Q: How does a binder grip a helical surface where greasy leucine and valine side chains lie among charged glutamates? That is the problem posed by this target, an ATP synthase alpha subunit C-terminal domain-containing protein from Pentapetalae.

The target sequence is: MKQVAGKLKLELAQFVELEAFAQFSSDLNKATPNQLARGQRLRELLKQSQSSPLTMEEQIITIYTGTNDYLDSLEIEQVRKFLLELRAYLKTNKPKFNKIISSTKAFIGEAEAILKEAIQEQMELFLLQKQVEKID

The starting 90-residue minibinder is: SEEKRRRHAELRRLFAELEAAAEEEDDERIEELLERMLEEAEKSPEPPDEFERLIKELVRVVLRRMRGGEPFRWPLRKAMRLIREIMRKQ

Co-folded model of the target and the binder:
């Protein structure tokens, strides 16, 4: 239990720092502008959650989703709305996700599969909703 | 056009039945009605009418979940809300 929870915290911290470091090392490669934009969005999303504390489950959701290519084309305000809806969806409709994280203190393969599927489904509906909202 | 009006009227009729089936939690009828709505929306000529296109895409999202044996109640509820909005704006 403690080893698995500690491993997850270490992996998340390393991932966030590595991603942010790669995004701010602007002299490294031609993909740097996209990497910088993603790193700044993720950093901003995590800074916002520190002022309104998120649970471990919610932090995992934010970090995993923020590194997903689906969000790269969205503005930061759209990303916030998407993440709010995604977290609510998981809490209400996929309680097993929160149970796995809270009981094991780990982001394991079953929890990742649930989250990945939820992101894909929620993104499809999010984009369609935006198109419906734009109908004159 | 006359054909477009006919398709829209049929989609509205099917959607009313879908709302009733969803309230009754009749999963087999829900899937049948979604399939019929998909078939009706696919009759749209190219380029498709925007309203029919959006209904088609929303229905496809729900059907993919149902055909895959996945939980579908939340995406169904959201798709129905959006279809209702599409029909209100028409």
């Amino acid at each position: 239990m403690k080893q698995v929870a500690g491993k997850l915290k270490l992996e998340l911290a390393q991932f966030v720092e590595l991603e942010a470091f790669a995004q701010f090392s602007s002299d490294l490669n031609k993909a740097t502008p996209n990497q910088l934009a993603r790193g700044q969005r993720l950093r901003e999303l995590l800074k916002q959650s520190q002022s309104s504390p998120l649970t471990m489950e919610e932090q995992i959701i934010t970090i995993y989703t923020g590194t997903n290519d689906y969000l790269d084309s969205l503005e930061i305000e759209q990303v916030r709305k998407f993440l709010l809806e995604l977290r609510a969806y998981l809490k209400t409709n996929k309680p097993k996700f929160n149970k796995i994280i809270s009981s094991t203190k780990a982001f394991i393969g079953e929890a990742e599969a649930i989250l990945k599927e939820a992101i894909q489904e929620q993104m499809e509906l999010f984009l369609l909703q935006k198109q419906v909202e734009k109908i004159d | 056009s006359e054909e477009k009006r006919r398709r829209h009227a049929e989609l509205r009729r099917l959607f009313a039945e879908l709302e009733a089936a969803a309230e009754e939690e009749d999963d087999e009828r829900i899937e049948e009605l979604l399939e019929r709505m998909l078939e009706e929306a696919e009759k749209s000529p190219e380029p498709p009418d925007e309203f029919e296109r959006l209904i088609k895409e929303l229905v496809r999202v729900v059907l993919r979940r149902m055909r895959g044996g996945e939980p579908f109640r939340w995406p169904l509820r959201k798709a129905m809300r959006l279809i209702r909005e599409i029909m209100r704006k028409q």

A: It has to cover nonpolar surface while leaving charges with water or a partner. All structures and outcomes here are model predictions, and none is an experimental finding. Each design is made from the best so far, the template, and swaps always name binder residues.

Q: Take L58V, R64K, E70R and P71E. On binder helix 3, Leu58 rests against target Leu128 and Arg64 pairs with target Glu124. In the following loop, Glu70 lies near target Glu117 and Pro71 has no lasting contact. Does this design lose affinity?

A: No, predicted affinity is preserved, and the template stays. Val58 and Lys64 keep the old partners, Arg70 forms salt bridges with target Glu117 and Glu121, and Glu71 grazes target Tyr89. Binder Trp74 and Leu82 lose some packing, which may offset the better charge match.

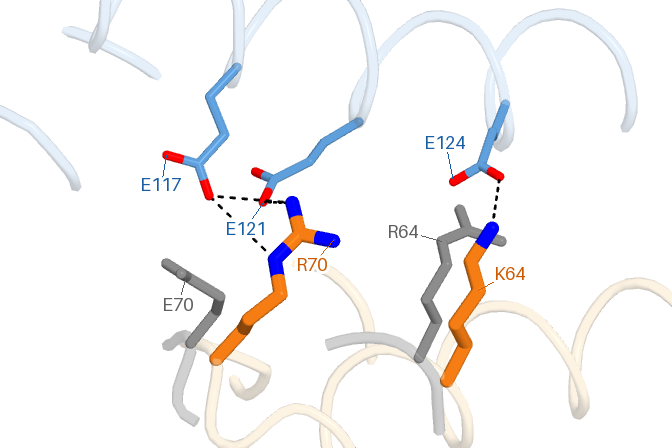
E70R and R64K beside target Glu117, Glu121 and Glu124, with old side chains gray, new ones orange and target residues blue. Dashes in these pictures mark polar contacts in a single prediction; the text counts only contacts that most of the models share.

Q: Next come F51W, R53E, W74Y and I86R. Binder Phe51 touches target Ile135, and Arg53 hydrogen-bonds to target Gln131. On helix 4, Trp74 covers target Tyr89, Gln122 and Leu125, while Ile86 meets target Val132. Does this bind more tightly than the template?

A: No, far less tightly in the prediction. No reliable binding arrangement emerges, so contacts cannot explain it. Putting a charge against nonpolar target Val132 is one plausible cost.

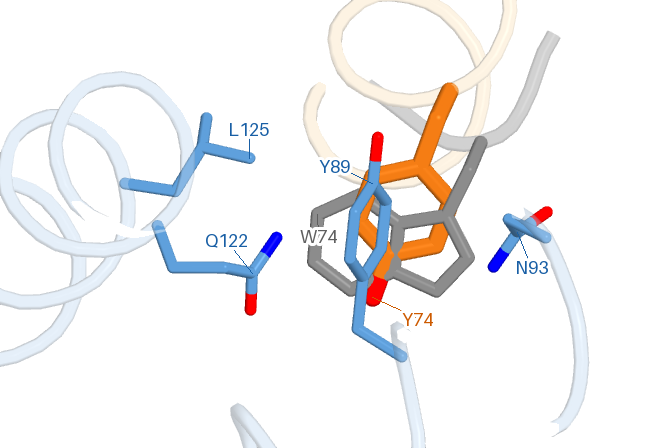
W74Y with target Tyr89, Asn93, Gln122 and Leu125.

Q: Assume L58N, R64N, P75W and L82W are introduced. Binder Leu58 and Arg64 engage target Leu128 and Glu124. On helix 4, Pro75 brushes target Glu121 and Leu125, and Leu82 lies against target Gln129 and Val132. Is binding predicted to drop?

A: Yes, it is predicted to drop sharply, and the binder's placement becomes uncertain. Asparagine may weaken the nonpolar face, or the bulky tryptophans may crowd it.

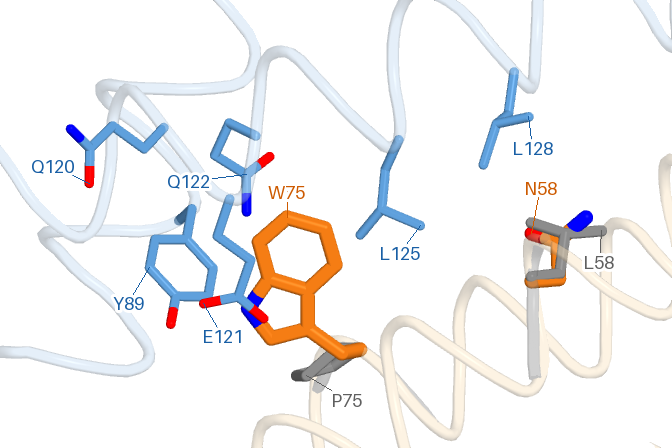
P75W and L58N, overlaid on the template's pose, with target Glu121, Leu125 and Leu128.

Q: Binder Leu54, on helix 3, nestles among target Gln131, Val132 and Ile135, and Arg64 bridges to target Glu124. Before I order L54M with R64Q, does the pair hurt binding?

A: Yes, predicted binding suffers. Met54 trades target Ile135 for Leu128, and Gln64 has no lasting partner. Flexible methionine may fit less snugly than branched leucine, though the lost salt bridge clouds the comparison.

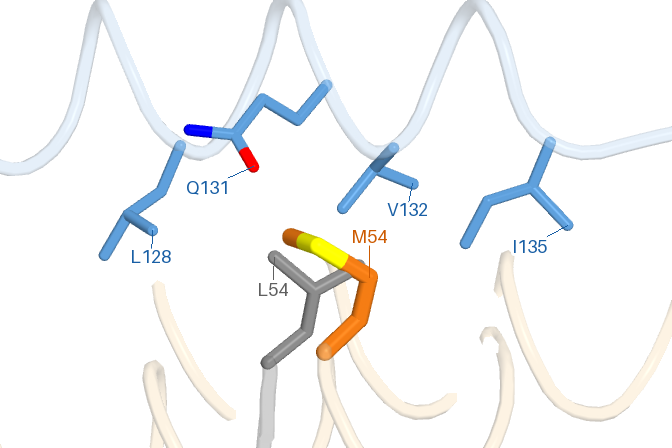
L54M with target Leu128, Gln131, Val132 and Ile135.

Q: F51M and R64H replace helix 3 residues touching target Ile135 and Glu124, respectively. Is this an upgrade over the template?

A: No, it is a predicted sideways move, so the template stands. Neither new residue keeps a steady contact. Both old contacts therefore look dispensable, which points toward L54M in the previous design without proving it responsible.

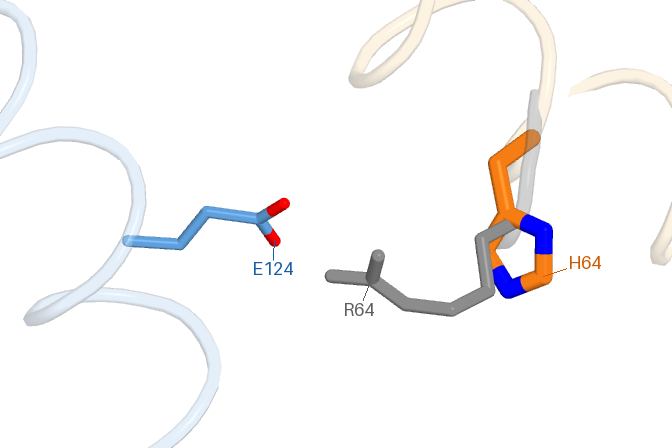
R64H with target Glu124.

Q: E70K changes the loop residue near target Glu117, and I86F changes the helix 4 residue against target Val132. Would binding be weaker or stronger?

A: Much weaker, the prediction says, with no dependable complex to inspect. Since an earlier design tolerates a positive charge at binder position 70, suspicion falls on the phenylalanine ring, which may not fit where isoleucine does.

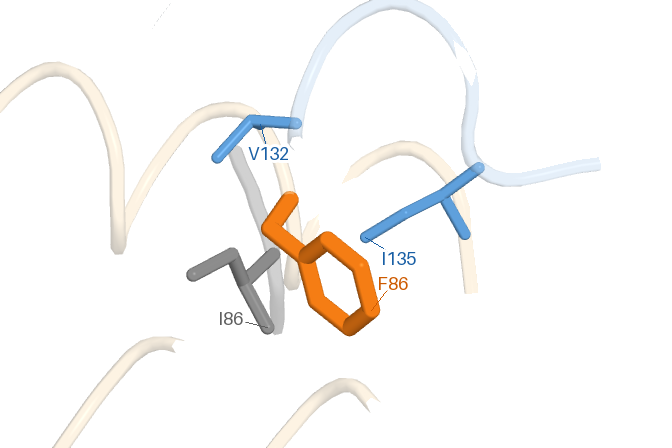
I86F, overlaid on the template's pose, with target Val132 and Ile135.

Q: Consider P48M, F51G, V61I and P75A. Binder Pro48, in a loop, has no regular target contact, and Phe51 touches target Ile135. Val61 on helix 3 meets target Glu124 and Leu125, while Pro75 skims target Glu121 and Leu125. Does this design lose affinity?

A: No, it gains predicted affinity and becomes the template. Met48 and Gly51 make no steady contact, while Ile61 and Ala75 keep the old partners, so the contacts leave the gain unexplained. Isoleucine may fill space better, and alanine may steady helix 4, but no swap is isolated.

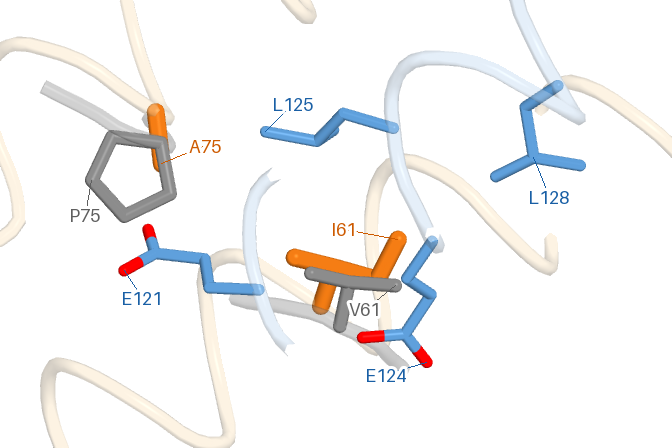
V61I and P75A with target Glu121, Glu124, Leu125 and Leu128.

Q: Now E70R and K78V. Binder Glu70 sits near the like-charged target Glu117. Lys78 on helix 4 has a salt bridge to target Glu85, a hydrogen bond to target Gln129 and contact with target Leu125. Does this bind more tightly than the template?

A: Yes, more tightly as modelled, and both swaps join the template. Arg70 pairs with target Glu121. Val78 keeps only target Leu125, while binder Arg81 takes over the hydrogen bond to target Gln129. Replacing repulsion with attraction and setting a nonpolar side chain against leucine could both help.

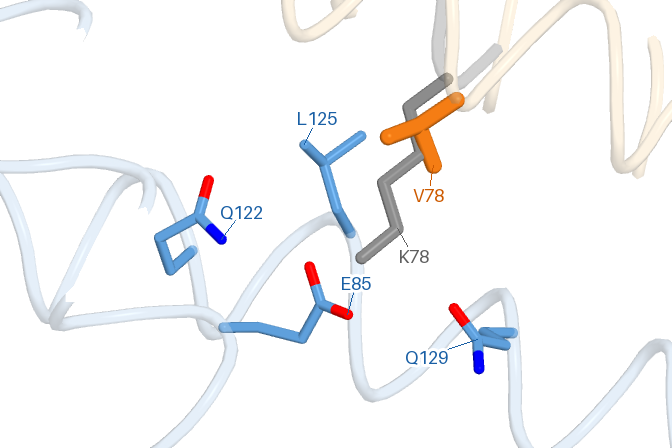
K78V with target Glu85, Gln122, Leu125 and Gln129.

Q: Suppose E50D, E57R, R81I and L82Y go in. On binder helix 3, Glu50 grazes target Gln131 and Ile135, and Glu57 leans on target Leu128. On helix 4, Arg81 bonds to target Gln129, and Leu82 touches target Gln129 and Val132. Is binding predicted to drop?

A: Yes, a steep drop is predicted, without a convincing docked structure. Isoleucine cannot supply arginine's hydrogen bond and tyrosine may be too large, but the cause is unresolved.

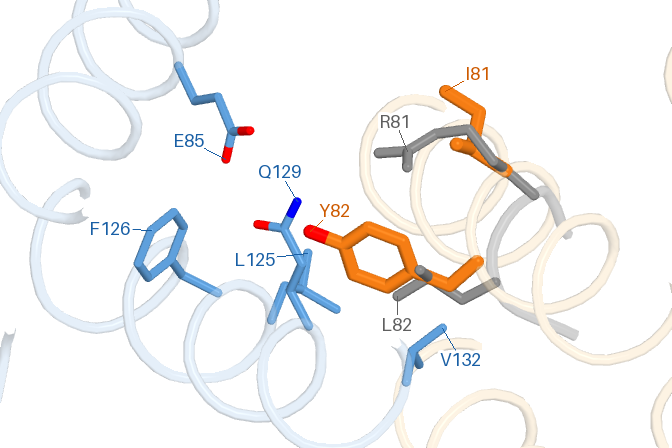
L82Y and R81I with target Leu125, Gln129 and Val132.

Q: Binder Ile61 sits against target Glu124 and Leu125, and Arg70 pairs with target Glu121. Before I61R and R70V go on the order sheet, do they hurt binding?

A: Yes, computed binding suffers badly. Arg61 bridges to target Glu124 but leaves Leu125, binder Arg64 loses its own bridge, and Val70 finds no steady partner. The new ion pair apparently cannot repay the lost packing and charge pairing.

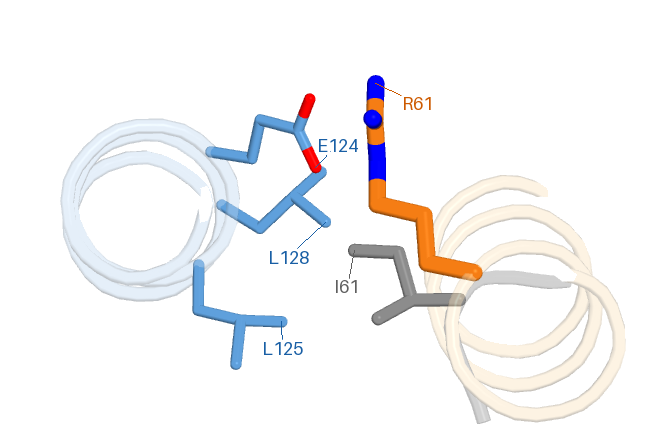
I61R with target Glu124, Leu125 and Leu128.

Q: What about L54N, R64V, A75M and K89Y? Binder Leu54 contacts target Gln131, Val132 and Ile135, Arg64 pairs with target Glu124, and Ala75 brushes target Leu125. Lys89 on helix 4 hydrogen-bonds to the backbone of target Val132 and Ile135. Is this an upgrade?

A: No, it is a large predicted downgrade, with no trustworthy placement. Losing both leucine's packing and lysine's backbone bonds may release the target's C-terminal end.

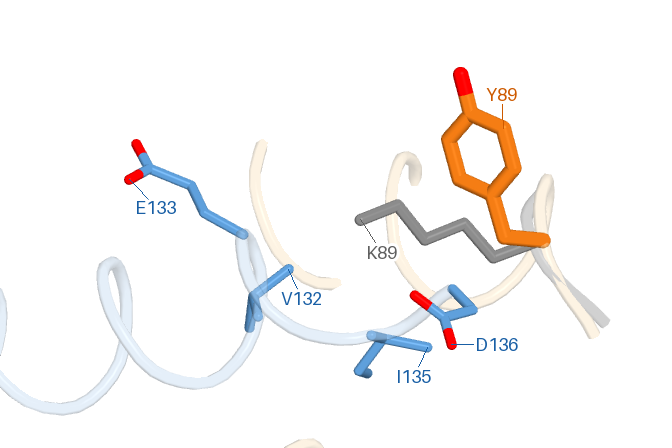
K89Y, overlaid on the template's pose, with target Val132, Glu133, Ile135 and Asp136.

Q: Take E57D, R65H, W74V and I86G. Binder Glu57 touches target Leu128, and Arg65 on helix 3 engages target Glu121 and Glu124. Trp74 now lies against target Ala88, Tyr89 and Gln122, hydrogen-bonding to that glutamine, and Ile86 meets target Val132. Weaker or stronger?

A: Far weaker is the expectation, and the model cannot place the binder with confidence. Every swap shrinks a contacting side chain, which probably leaves gaps along both helices.

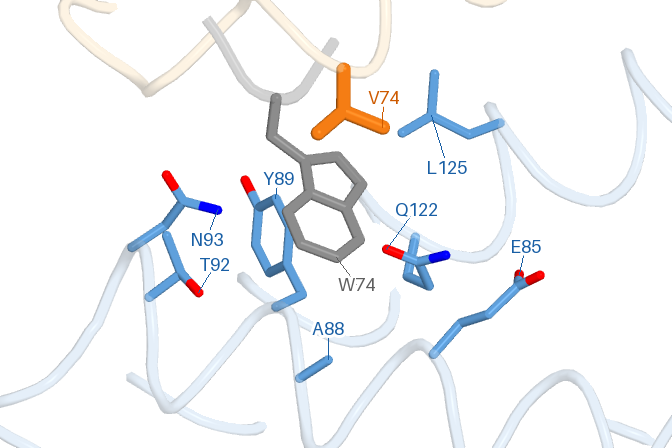
W74V with target Ala88, Tyr89 and Gln122.

Q: E57L and W74E alter the binder's contacts with target Leu128 and with the target's Ala88, Tyr89 and Gln122 patch. Is affinity lost?

A: Yes, much of the predicted affinity is lost. Leu57 still reaches target Leu128, but Glu74 retains only target Tyr89. The likelier cause is exchanging a broad aromatic ring for a negative charge on an already acidic surface.

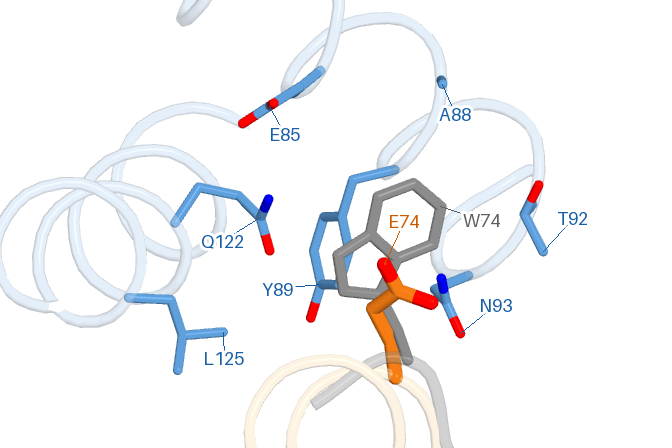
W74E with target Glu85, Ala88, Tyr89 and Gln122.

Q: With L54Q and E57R, helix 3 changes where it meets target Gln131, Val132 and Ile135, and where it meets target Leu128. Does this bind more tightly than the template?

A: No, predicted binding is much looser, and the bound geometry is unclear. Polar glutamine may suit the nonpolar patch poorly, although E57R also appears in another large loss and could contribute.

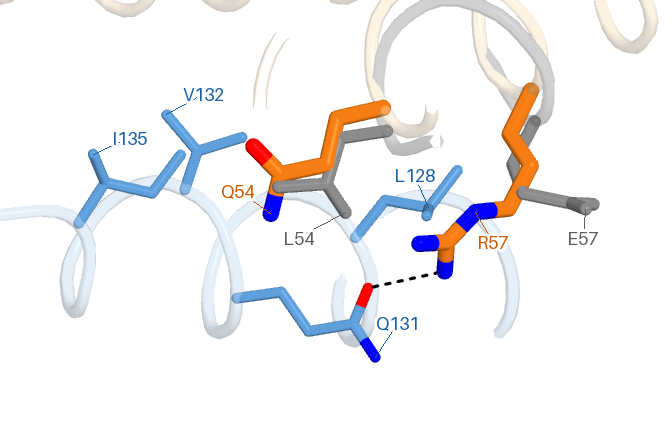
L54Q and E57R with target Leu128, Gln131, Val132 and Ile135.

Q: Assume E50L, L54K, E57Y and I61L are made along helix 3. Binder Glu50 and Leu54 face target Gln131 and Ile135, Leu54 also meets target Val132, Glu57 touches target Leu128, and Ile61 touches target Glu124 and Leu125. Does predicted binding drop?

A: Yes, it is predicted to fall a long way, leaving no credible contacts to read. Burying lysine against target Val132 could be costly, but any of these swaps may share the blame.

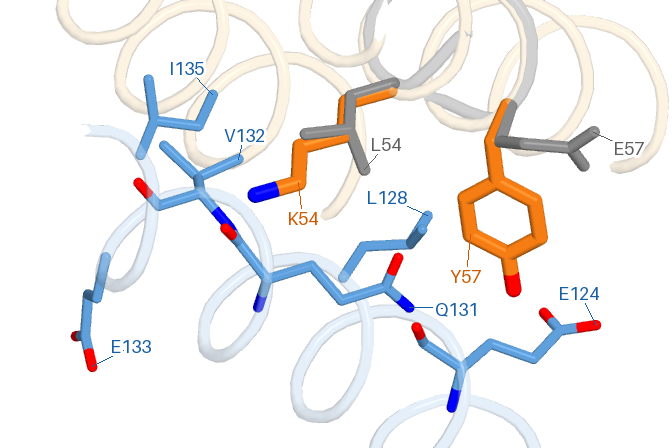
L54K and E57Y, overlaid on the template's pose, with target Leu128, Gln131, Val132 and Ile135.

Q: Binder Glu50 skims target Gln131 and Ile135, Glu57 rests on target Leu128, Pro71 grazes target Asn93, and Arg81 bonds to target Gln129. Before I order E50Y, E57F, P71Q and R81H, do they hurt binding?

A: Yes, modelled binding suffers greatly, and no arrangement is reliable enough to show why. The aromatic rings may crowd the interface, or histidine may fall short of target Gln129.

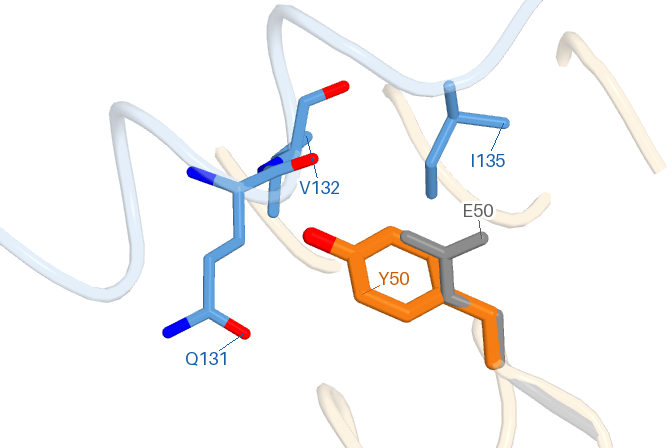
E50Y with target Gln131, Val132 and Ile135.

Q: Which design comes out best overall?

A: The template carrying P48M, F51G, V61I, E70R, P75A and K78V. Its predicted binding is far better than the starting design's, and its interface is modelled with confidence.

Its sequence is: SEEKRRRHAELRRLFAELEAAAEEEDDERIEELLERMLEEAEKSPEPMDEGERLIKELVRIVLRRMRGGRPFRWALRVAMRLIREIMRKQ

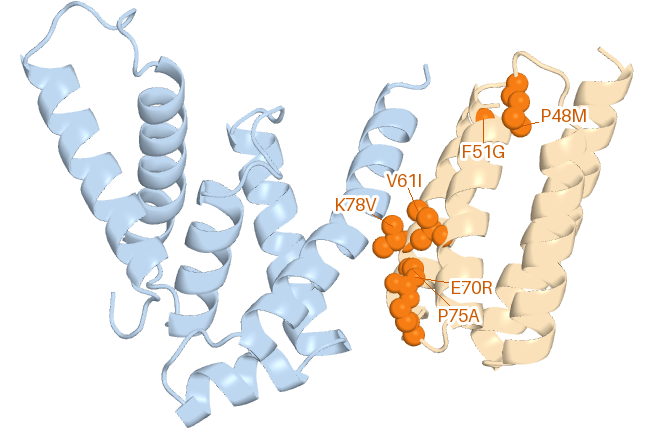
The whole final complex, with the target pale blue, the binder pale orange and side chains that differ from the start as orange spheres.

Q: So what does this target want from a binder?

A: The predictions favor a strip of modestly sized nonpolar side chains. Binder Leu54, Leu58, Ile61, Val78, Leu82 and Ile86 cover target Leu125, Leu128, Val132 and Ile135, while the large ring of binder Trp74 spans target Ala88, Tyr89 and Gln122.

Around that strip they favor positive charges and hydrogen-bond donors: binder Arg65 and Arg70 by target Glu121 and Glu124, binder Arg53 and Arg81 by target Gln131 and Gln129, and binder Lys89 at the target's C-terminal backbone. Binder positions 51 and 64 look more forgiving.

They argue against polar or charged residues in the strip, aromatic bulk at binder positions 82 and 86, and replacing binder Leu54, Glu57 or Trp74. Because the swaps come in groups, these position-by-position preferences remain inferences.